The target was the archaeal UPF0147 protein BTN85_0155.

Target sequence: MSDDEKIEECTNILDKIINDNSIPKNIRRAAKNAKNELLSGEGDLTVRATNAISELNEVNDDPNIPIHARTEIWNAISILEGLTVED

Starting antibody Fv, with heavy (H:) and light (L:) chains each numbered sequentially: VH: QVQLVQSGAEVRKPGASVTVSCKTSGYTSSFTVDVWVRQAPGQGLEWMGVISINNSYTYFAQKFKGRVTLTRDTSTSTVFMELSSLRSDDTAIYYCARMTVVSSSESSGKIENFWGQGTLVTVSS VL: DIVMTQSPLSLPVTPGEAASISCRSSQSLLFLNGNSLLDWYLQKPGQSPQLLIYLGSNRFTGVPHRFSGSGSGTEFTLKISRVEAEDVGVYYCMQTMKTMTFGQGTKVEIK

Predicted starting complex, target first:
């Protein structure tokens, strides 16, 4: 997968979380912040992906996340980890 | 087809630790996780925790937090569940399961639900 | 935590008879999209659990049509229209809205 395809897949996953009102507001905000970091256009992609991971990790152990949403967060982080590796 | 094969029965004394392995084979979908569940003699099913297929993120039931560890060895396709500070009421059959967890049947291309055969762990003095 | 309460805990049946198992959750399992995050499992004697119904009413692959799930929110029912000898075992409801929590189980046996 290209970097552009990874970014698209990751933002699709994050949008599912952002738009899911059954997910607690702090979790949805973290997903929005991660998306904004990834798409900011400021700085190197590796740095933006690292910052996005940091946003998601701040909420990753929240007990109120539904299991299916945990899977979505974990998948998004996995894609972002692939973007932190530069040649 | 996914198969989950667990390690054999274990006997331990209180205070010890035990590790149960779960070797998986076969292809799996993107919304699938590995789940650990135990069942004490004559009792119901009790969830212990979950580990991500794609990386090593885990989440545990509060009752087991601090005593249970889940790890994955990707080179052998094996998940390890370690339970420490064993007590006699930890005597149970321990199951691993690979299952798809979704909120919609349409978003899941295929629902997977596979269970290991179970591993009896006996804790006695 | 979400508490799952099943009723009855023991259900003796005659082959060919219908059976009905109730499951109640302490919190709503209704997701925004209208699905309830509630699954049903059967554990036959000496076997690992097996999935029967997911998301309230969807039959898992290979599950006979005599099994049906219904209900929404906090109250759910599993029905077996004509119980067969192979249906003997313990039935569990399970929620995935927060963590994973099983009901106590309902033992179905031939009387």
């Amino acid at each position: 997968m290209s970097d552009d395809e990874k970014i698209e897949e990751c933002t699709n996953i994050l949008d599912k979380i952002i738009n899911d009102n059954s997910i607690p507001k702090n979790i949805r905000r973290a997903a929005k912040n991660a998306k904004n970091e990834l798409l900011s256009g400021e700085g190197d992609l590796t740095v933006r992906a690292t910052n996005a991971i940091s946003e998601l990790n701040e909420v990753n152990d929240d007990p109120n996340i539904p299991i299916h949403a945990r899977t979505e967060i974990w998948n998004a982080i996995s894609i972002l980890e692939g973007l932190t590796v530069e040649d | 087809q996914v198969q989950l094969v667990q390690s054999g029965a274990e006997v331990r004394k209180p205070g010890a630790s035990v590790t149960v392995s779960c070797k998986t084979s076969g292809y799996t979908s993107s919304f699938t996780v590995d789940v650990w569940v135990r069942q004490a003699p004559g009792q119901g099913l009790e969830w212990m925790g979950v580990i991500s297929i794609n990386n090593s993120y885990t989440y545990f039931a509060q009752k087991f937090k601090g005593r249970v560890t889940l790890t994955r060895d990707t080179s052998t396709s094996t998940v390890f569940m370690e339970l420490s500070s064993l007590r006699s009421d930890d005597t149970a059959i321990y199951y691993c399961a690979r299952m798809t967890v979704v909120s919609s049947s349409e978003s899941s291309g295929k629902i997977e639900n596979f269970w290991g055969q179970g591993t009896l762990v006996t804790v006695s003095s | 935590d979400i508490v799952m309460t099943q009723s009855p805990l023991s259900l003796p049946v005659t082959p060919g008879e219908a059976a009905s198992i109730s499951c109640r959750s302490s919190q709503s399992l209704l997701f925004l999209n209208g699905n309830s995050l509630l699954d049903w499992y059967l554990q036959k004697p000496g076997q690992s659990p097996q999935l029967l119904i997911y998301l309230g009413s969807n039959r898992f692959t290979g599950v006979p049509h005599r099994f049906s799930g219904s209900g929404s929110g906090t109250e759910f029912t599993l029905k077996i229209s004509r119980v067969e000898a192979e249906d003997v075992g313990v039935y569990y409801c399970m929620q995935t809205m927060k963590t994973m929590t099983f009901g106590q189980g309902t033992k179905v046996e031939i009387k």

Nothing here was measured experimentally; all structures and effects on binding were predicted by computation.

The first candidate carried H:V33W in CDR-H1, where the valine rested against the target's Trp74. The calculation strongly disfavored it relative to the starting design, which remained the current lead. No reliable binding arrangement emerged, possibly because a bulky indole could not fit the space a valine had occupied beside Trp74.

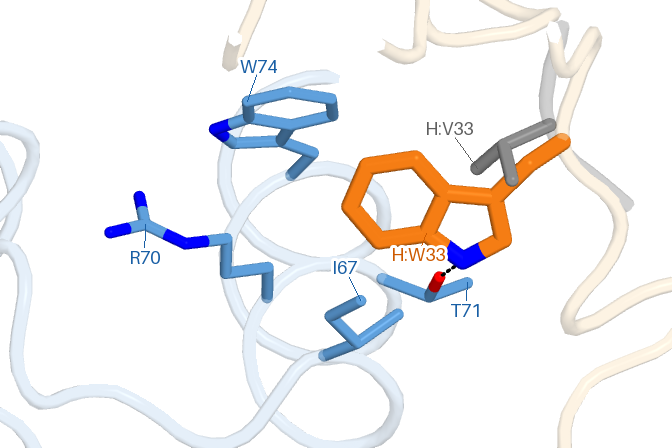
H:V33W is shown near Ile67, Arg70, Thr71 and Trp74, with the old side chain gray, the new one orange and target residues blue. Here and below, any dashes link polar atoms that lie close in one sampled model; some don't hold up in repeat predictions, and the text doesn't count them.

In CDR-H2, H:Y59Q replaced a tyrosine that lay against the target's Asp61, Arg70 and Trp74. Predicted affinity was lower. Glutamine touched Arg70 and hydrogen-bonded to it but lost the other contacts, suggesting that the new bond could not replace the broad surface of an aromatic ring.

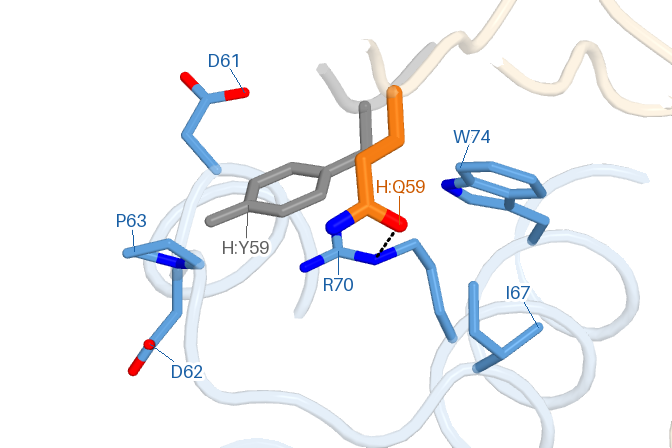
H:Y59Q is shown with target residues including Asp61, Arg70 and Trp74.

The next candidate combined H:V102M, L:L30N and L:L32S. In CDR-H3, H:Val102 grazed the target's His68; in CDR-L1, L:Leu30 had no consistent partner and L:Leu32 leaned on the target's Asn21. The calculation favored the combination, which became the current lead. H:Met102 and L:Asn30 added no contacts, whereas L:Ser32 hydrogen-bonded to the target's Asp20 and Ser22 and nestled against the latter. A small hydroxyl plausibly suited this polar loop better than leucine, although its contribution was not isolated.

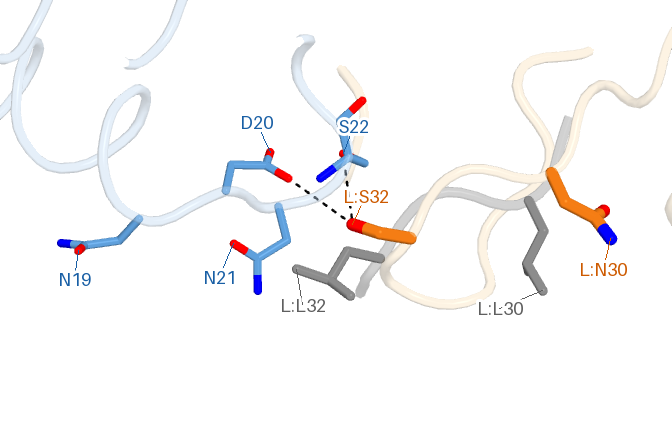
L:L32S and L:L30N are shown beside the target's Asn19, Asp20, Asn21 and Ser22.

H:I51L altered a CDR-H2 residue that only brushed the target's Trp74. Predicted affinity was essentially unchanged, and the change was not kept. Leucine remained just as peripheral, and a new contact elsewhere, between L:Thr96 and the target's Ile67, brought no evident benefit.

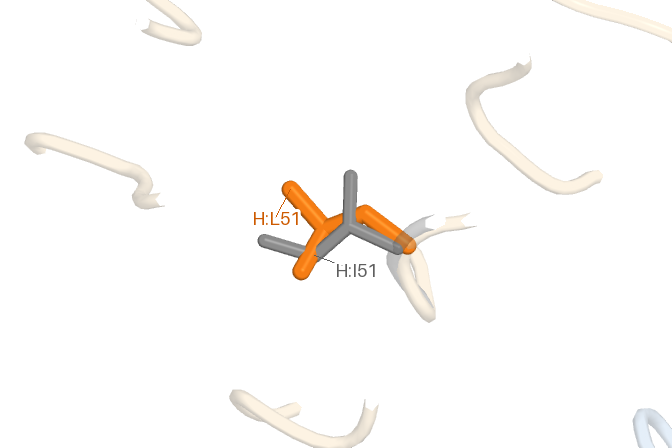
H:I51L is shown with no target residue near enough to draw.

H:V101K put lysine in place of a CDR-H3 valine seated against the target's Ile67 and His68. By the model, this candidate was less likely to bind. Lysine merely skimmed His68 and Thr71 of the target. H:Phe31 also lost contact with the target's Thr71 and Glu72, and H:Asn54 lost its hydrogen bond to the target's Asn75. A long, charged side chain probably fitted this patch less well than a compact, nonpolar one.

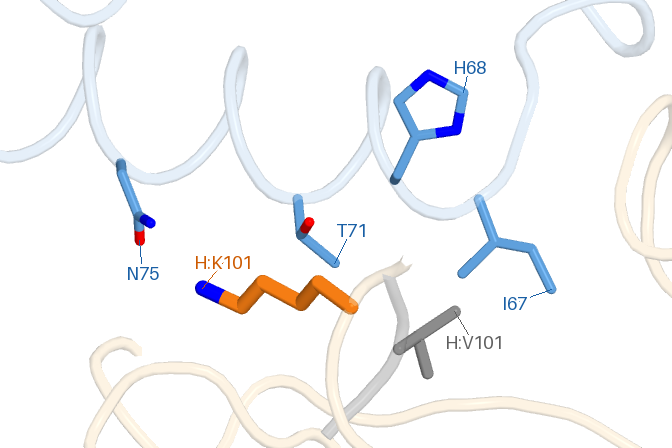
H:V101K is shown with the target's Ile67, His68, Thr71 and Asn75.

H:F31P, H:S52K and H:Y59R came together. On the target, the phenylalanine had touched Thr71 and Glu72, the serine Trp74, and the tyrosine Arg70 and Trp74. Predicted affinity was much lower, and the antibody could not be placed with confidence. Removing aromatic surface and crowding positive charge near Arg70 could both have hurt, but no single change could be blamed.

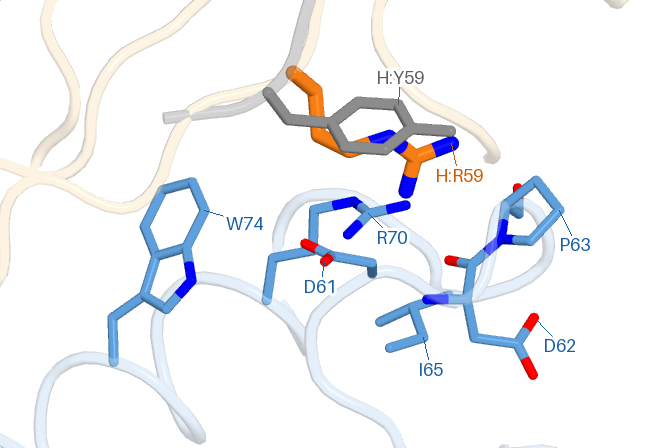
H:Y59R is shown near the target's Asp61, Arg70 and Trp74, with the variant overlaid on the earlier design's pose.

L:K98G removed the side chain of a CDR-L3 lysine that hydrogen-bonded to the target's Asn64. This candidate was more likely to bind, by the model, and became the current lead. Glycine only lightly touched the target's Pro63, Asn64 and Ile65, but the antibody shifted. New hydrogen bonds joined H:Asn55, H:Tyr57 and H:Tyr59 to the target's Asn75, Glu81 and Asp61 backbone, respectively. Meanwhile, H:Phe31 left the target's Thr71 and Glu72, and H:Val50 left Trp74. A smaller, more flexible residue may have let the antibody settle so that CDR-H2 met better polar partners.

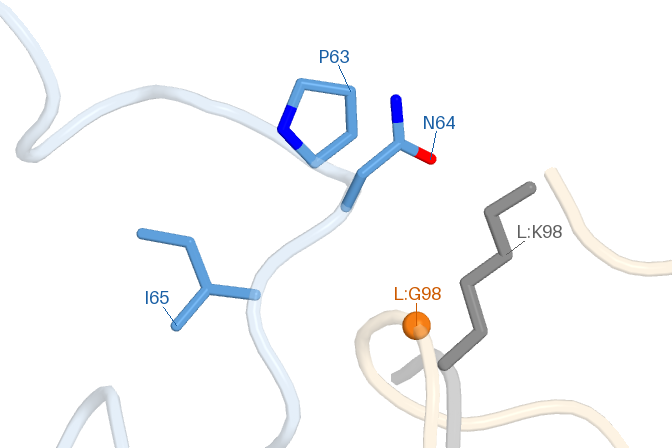
L:K98G is shown beside the target's Pro63, Asn64 and Ile65.

Another candidate joined H:T58M, H:Y59D and H:V101L. The threonine had grazed the target's Trp74, while the tyrosine bonded to the target's Asp61 backbone and lay against Asp61, Arg70 and Trp74. The valine had contacted the target's Ile67, His68 and Thr71. The set was heavily disfavored by the calculation and gave no dependable pose. Repulsion between the new aspartate and Asp61 was one possible cause, inseparable from the lost ring and the other changes.

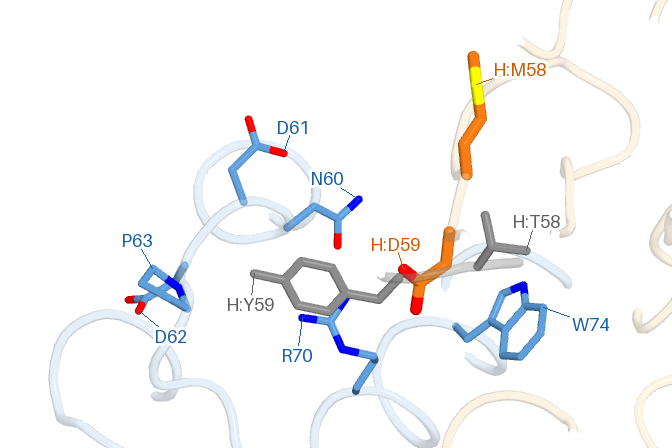
H:Y59D and H:T58M are shown near the target's Asp61, Asp62, Arg70 and Trp74.

H:Y59E, H:S103H and L:M97H changed that same tyrosine, a serine resting on the target's His68, and a methionine loosely touching the target's Ser22 and Asn64 through Pro66. The model made binding far less likely. With no trustworthy complex to inspect, the cause stayed uncertain, though this set also brought negative charge toward the target's acidic loop.

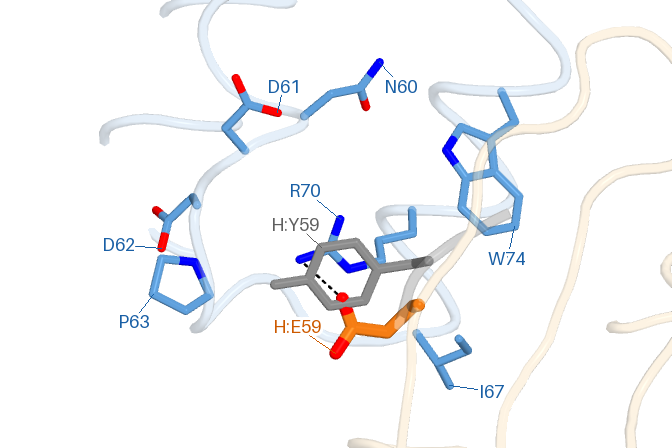
H:Y59E is shown near the target's Asp61, Asp62, Arg70 and Trp74.

H:Y57F removed the hydroxyl from a CDR-H2 tyrosine that lay on the target's Trp74 and hydrogen-bonded to its Glu81. Predicted affinity fell sharply. Phenylalanine kept Trp74 and reached the target's Ile77, and L:Phe31 gained contact with the target's Asp20, but the Glu81 bond was gone. Because the ring was preserved, the comparison pointed to that polar interaction as important.

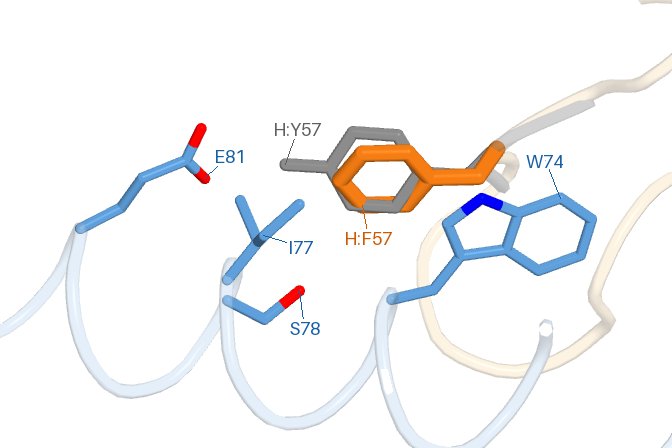
H:Y57F is shown with the target's Trp74, Ile77, Ser78 and Glu81.

L:M97F replaced the CDR-L3 methionine that skirted the target's Ser22, Asn64, Ile65 and Pro66. It was strongly disfavored by the calculation. Phenylalanine brushed the same residues, so the contacts did not explain the result.

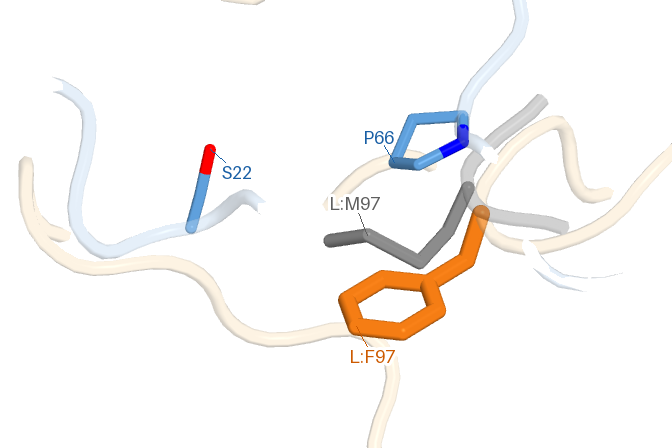
L:M97F is shown beside the target's Ser22 and Pro66.

H:S104Y enlarged a CDR-H3 serine that had no stable contact with the target. By the model, binding was about as likely as before, and the current lead stood. Tyrosine made only glancing contact with the target's Lys16, Asp20, His68 and Glu72, apparently too little to matter.

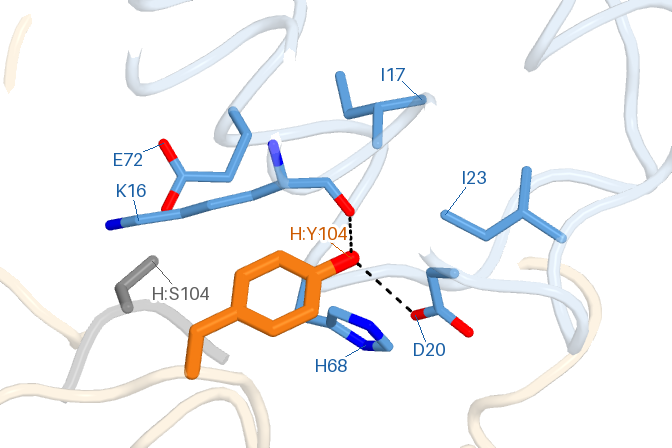
H:S104Y is shown near the target's Lys16, Asp20, His68 and Glu72, with the old binder overlaid on the new pose.

L:T99V changed a CDR-L3 threonine that sat against the target's Pro63 and shared a backbone-to-backbone hydrogen bond with its Ile65. Predicted affinity came out lower. Valine lost that bond and only grazed the target's Pro63, Ile65, Ile67 and Arg70. Since the two side chains are similar in shape, threonine's hydroxyl may have helped hold the loop in position for backbone pairing.

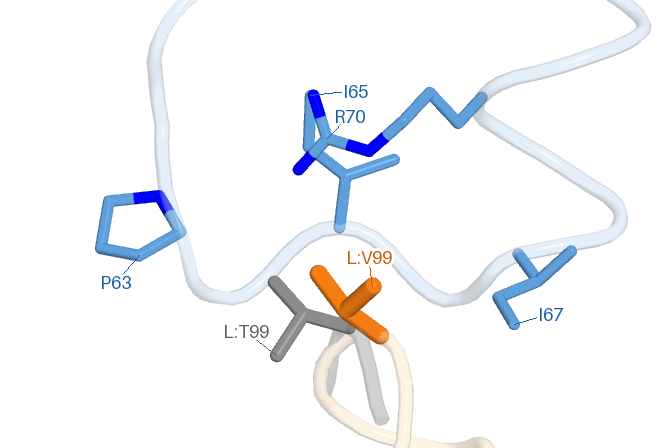
L:T99V is shown with the target's Pro63, Ile65, Ile67 and Arg70.

L:F31A trimmed away a CDR-L1 ring that rested on the target's His68. The calculation was roughly neutral, and phenylalanine was retained. Alanine just reached the target's Ser22, while H:Ser104 gained hydrogen bonds to the target's Asp20 and His68. Those bonds may have offset the lost packing.

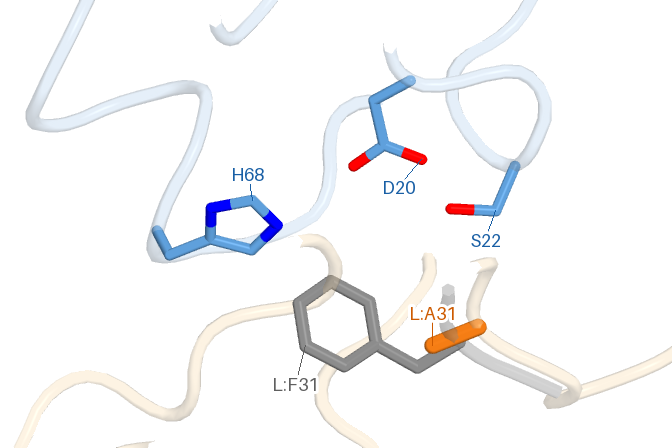
L:F31A is shown near the target's Asp20, Ser22 and His68.

H:Y57P substituted proline for the tyrosine linking the target's Trp74 and Glu81. This candidate was much less likely to bind, by the model. Proline still touched Trp74 but offered Glu81 no hydrogen bond, and H:Asn55 lost its bond to the target's Asn75. New contacts from L:Phe31 and L:Ser32 to the target's Asp20 did not make up the difference. The missing polar bonds were the likely cause, perhaps compounded by proline's constrained backbone.

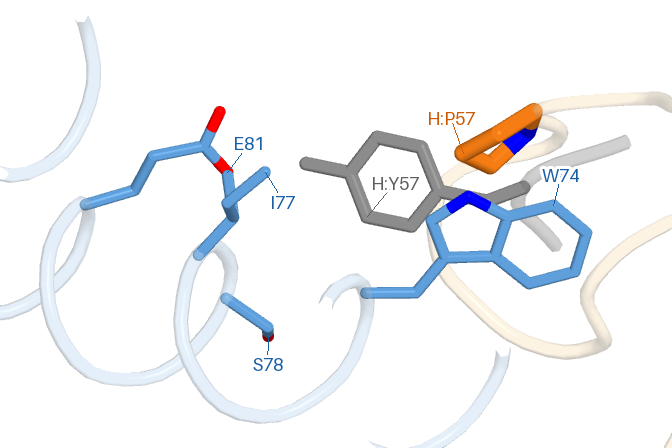
H:Y57P is shown with the target's Trp74, Ile77, Ser78 and Glu81.

H:Y57R exchanged the same tyrosine, with its contacts to the target's Trp74 and Glu81, for arginine. Predicted affinity was higher, making this candidate the current lead. Arginine lay along the target's Trp74 and Ile77 and formed a salt bridge with Glu81, although L:Met100 lost contact with the target's Ile67. Its long side chain probably supplied the packing while its charged tip engaged the carboxylate, which neither phenylalanine nor proline could do.

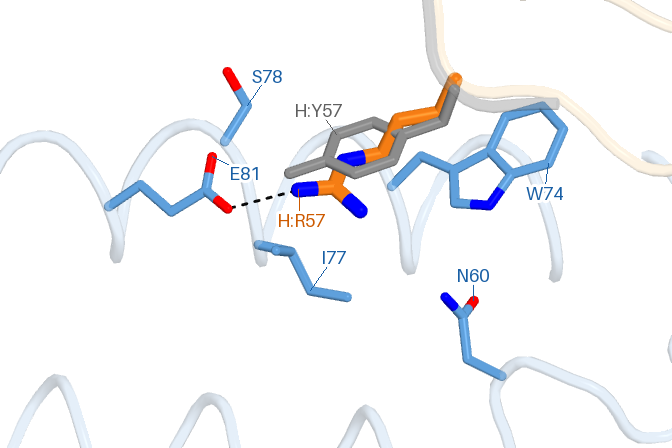
H:Y57R is shown with the target's Trp74, Ile77, Ser78 and Glu81.

L:M97F was tried again in this background, where the methionine now rested against the target's Pro66. The calculation disfavored it. Phenylalanine only skimmed the target's Ser22 and Asn64 through Pro66, though L:Met100 regained the target's Ile67. Flexible methionine may have followed this loop surface better than a rigid ring.

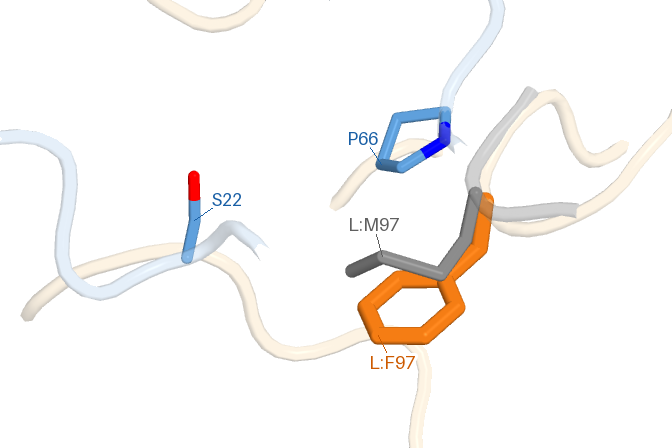
L:M97F is shown near the target's Ser22 and Pro66.

H:S104Y was also repeated, with the serine still lacking a steady partner. Predicted affinity hardly moved, and the change was not carried forward. Tyrosine now hydrogen-bonded to the target's Glu72, but such a bond may gain little when it simply replaces bonds to water.

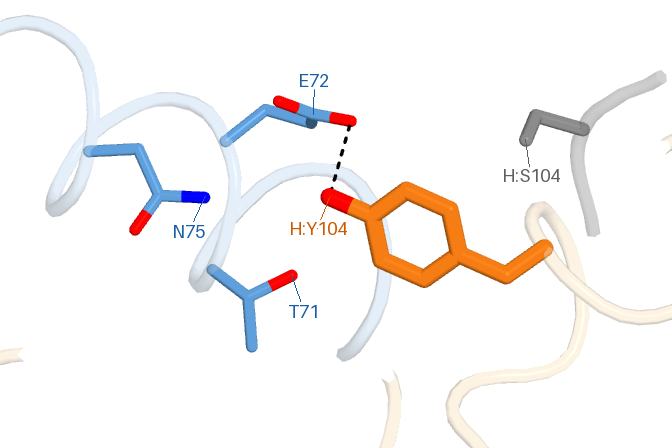
H:S104Y is shown near the target's Thr71, Glu72 and Asn75, with the old binder overlaid on the new pose.

The best design overall carried H:Y57R, H:V102M, L:L30N, L:L32S and L:K98G. Its predicted affinity was far higher than the starting design's, and its interface was modelled with confidence.

Final sequence: VH: QVQLVQSGAEVRKPGASVTVSCKTSGYTSSFTVDVWVRQAPGQGLEWMGVISINNSRTYFAQKFKGRVTLTRDTSTSTVFMELSSLRSDDTAIYYCARMTVMSSSESSGKIENFWGQGTLVTVSS VL: DIVMTQSPLSLPVTPGEAASISCRSSQSLNFSNGNSLLDWYLQKPGQSPQLLIYLGSNRFTGVPHRFSGSGSGTEFTLKISRVEAEDVGVYYCMQTMGTMTFGQGTKVEIK

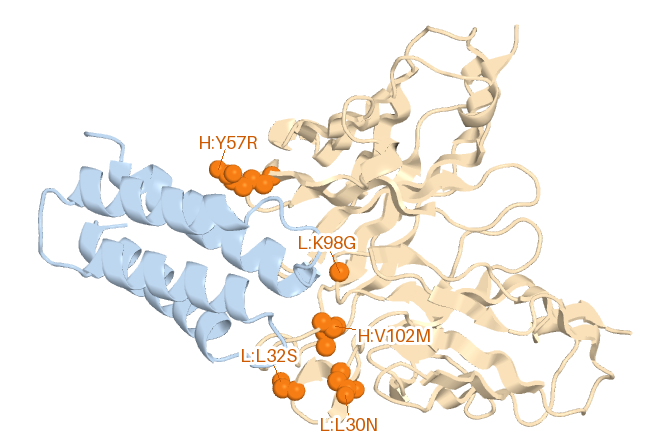
The final complex is shown with the target pale blue, the binder pale orange and side chains that differ from the start as orange spheres.

The predictions favored a binder that surrounded the target's helical Trp74 with CDR-H2 while satisfying nearby polar groups. H:Ser52, H:Asn55, H:Arg57 and H:Tyr59 all lay against that tryptophan. Position H:57 did best with arginine, which combined packing with a charge complementary to the target's Glu81, and H:59 with tyrosine, which also spanned the target's Asp61 and Arg70. In CDR-H3, compact, nonpolar H:Val101 covered the target's Ile67, His68 and Thr71, with H:Ser103 bonding to His68.

On the light chain, the predictions favored a CDR-L3 that closely followed the target's backbone. L:Thr96 and L:Thr99 formed backbone hydrogen bonds with the target's Ile67 and Ile65, respectively, and L:Thr99 also bonded to its Arg70. Between them, methionine was preferred at L:97, against the target's Pro66, and glycine at L:98. Polar residues at L:30 and L:32 were favored only as part of a combined change.

The changes to avoid, by the model, were tryptophan at H:33, lysine at H:101, loss of the ring at H:59, phenylalanine at L:97, loss of the hydroxyl at L:99, and side chains at H:57 that left the target's Glu81 without a partner.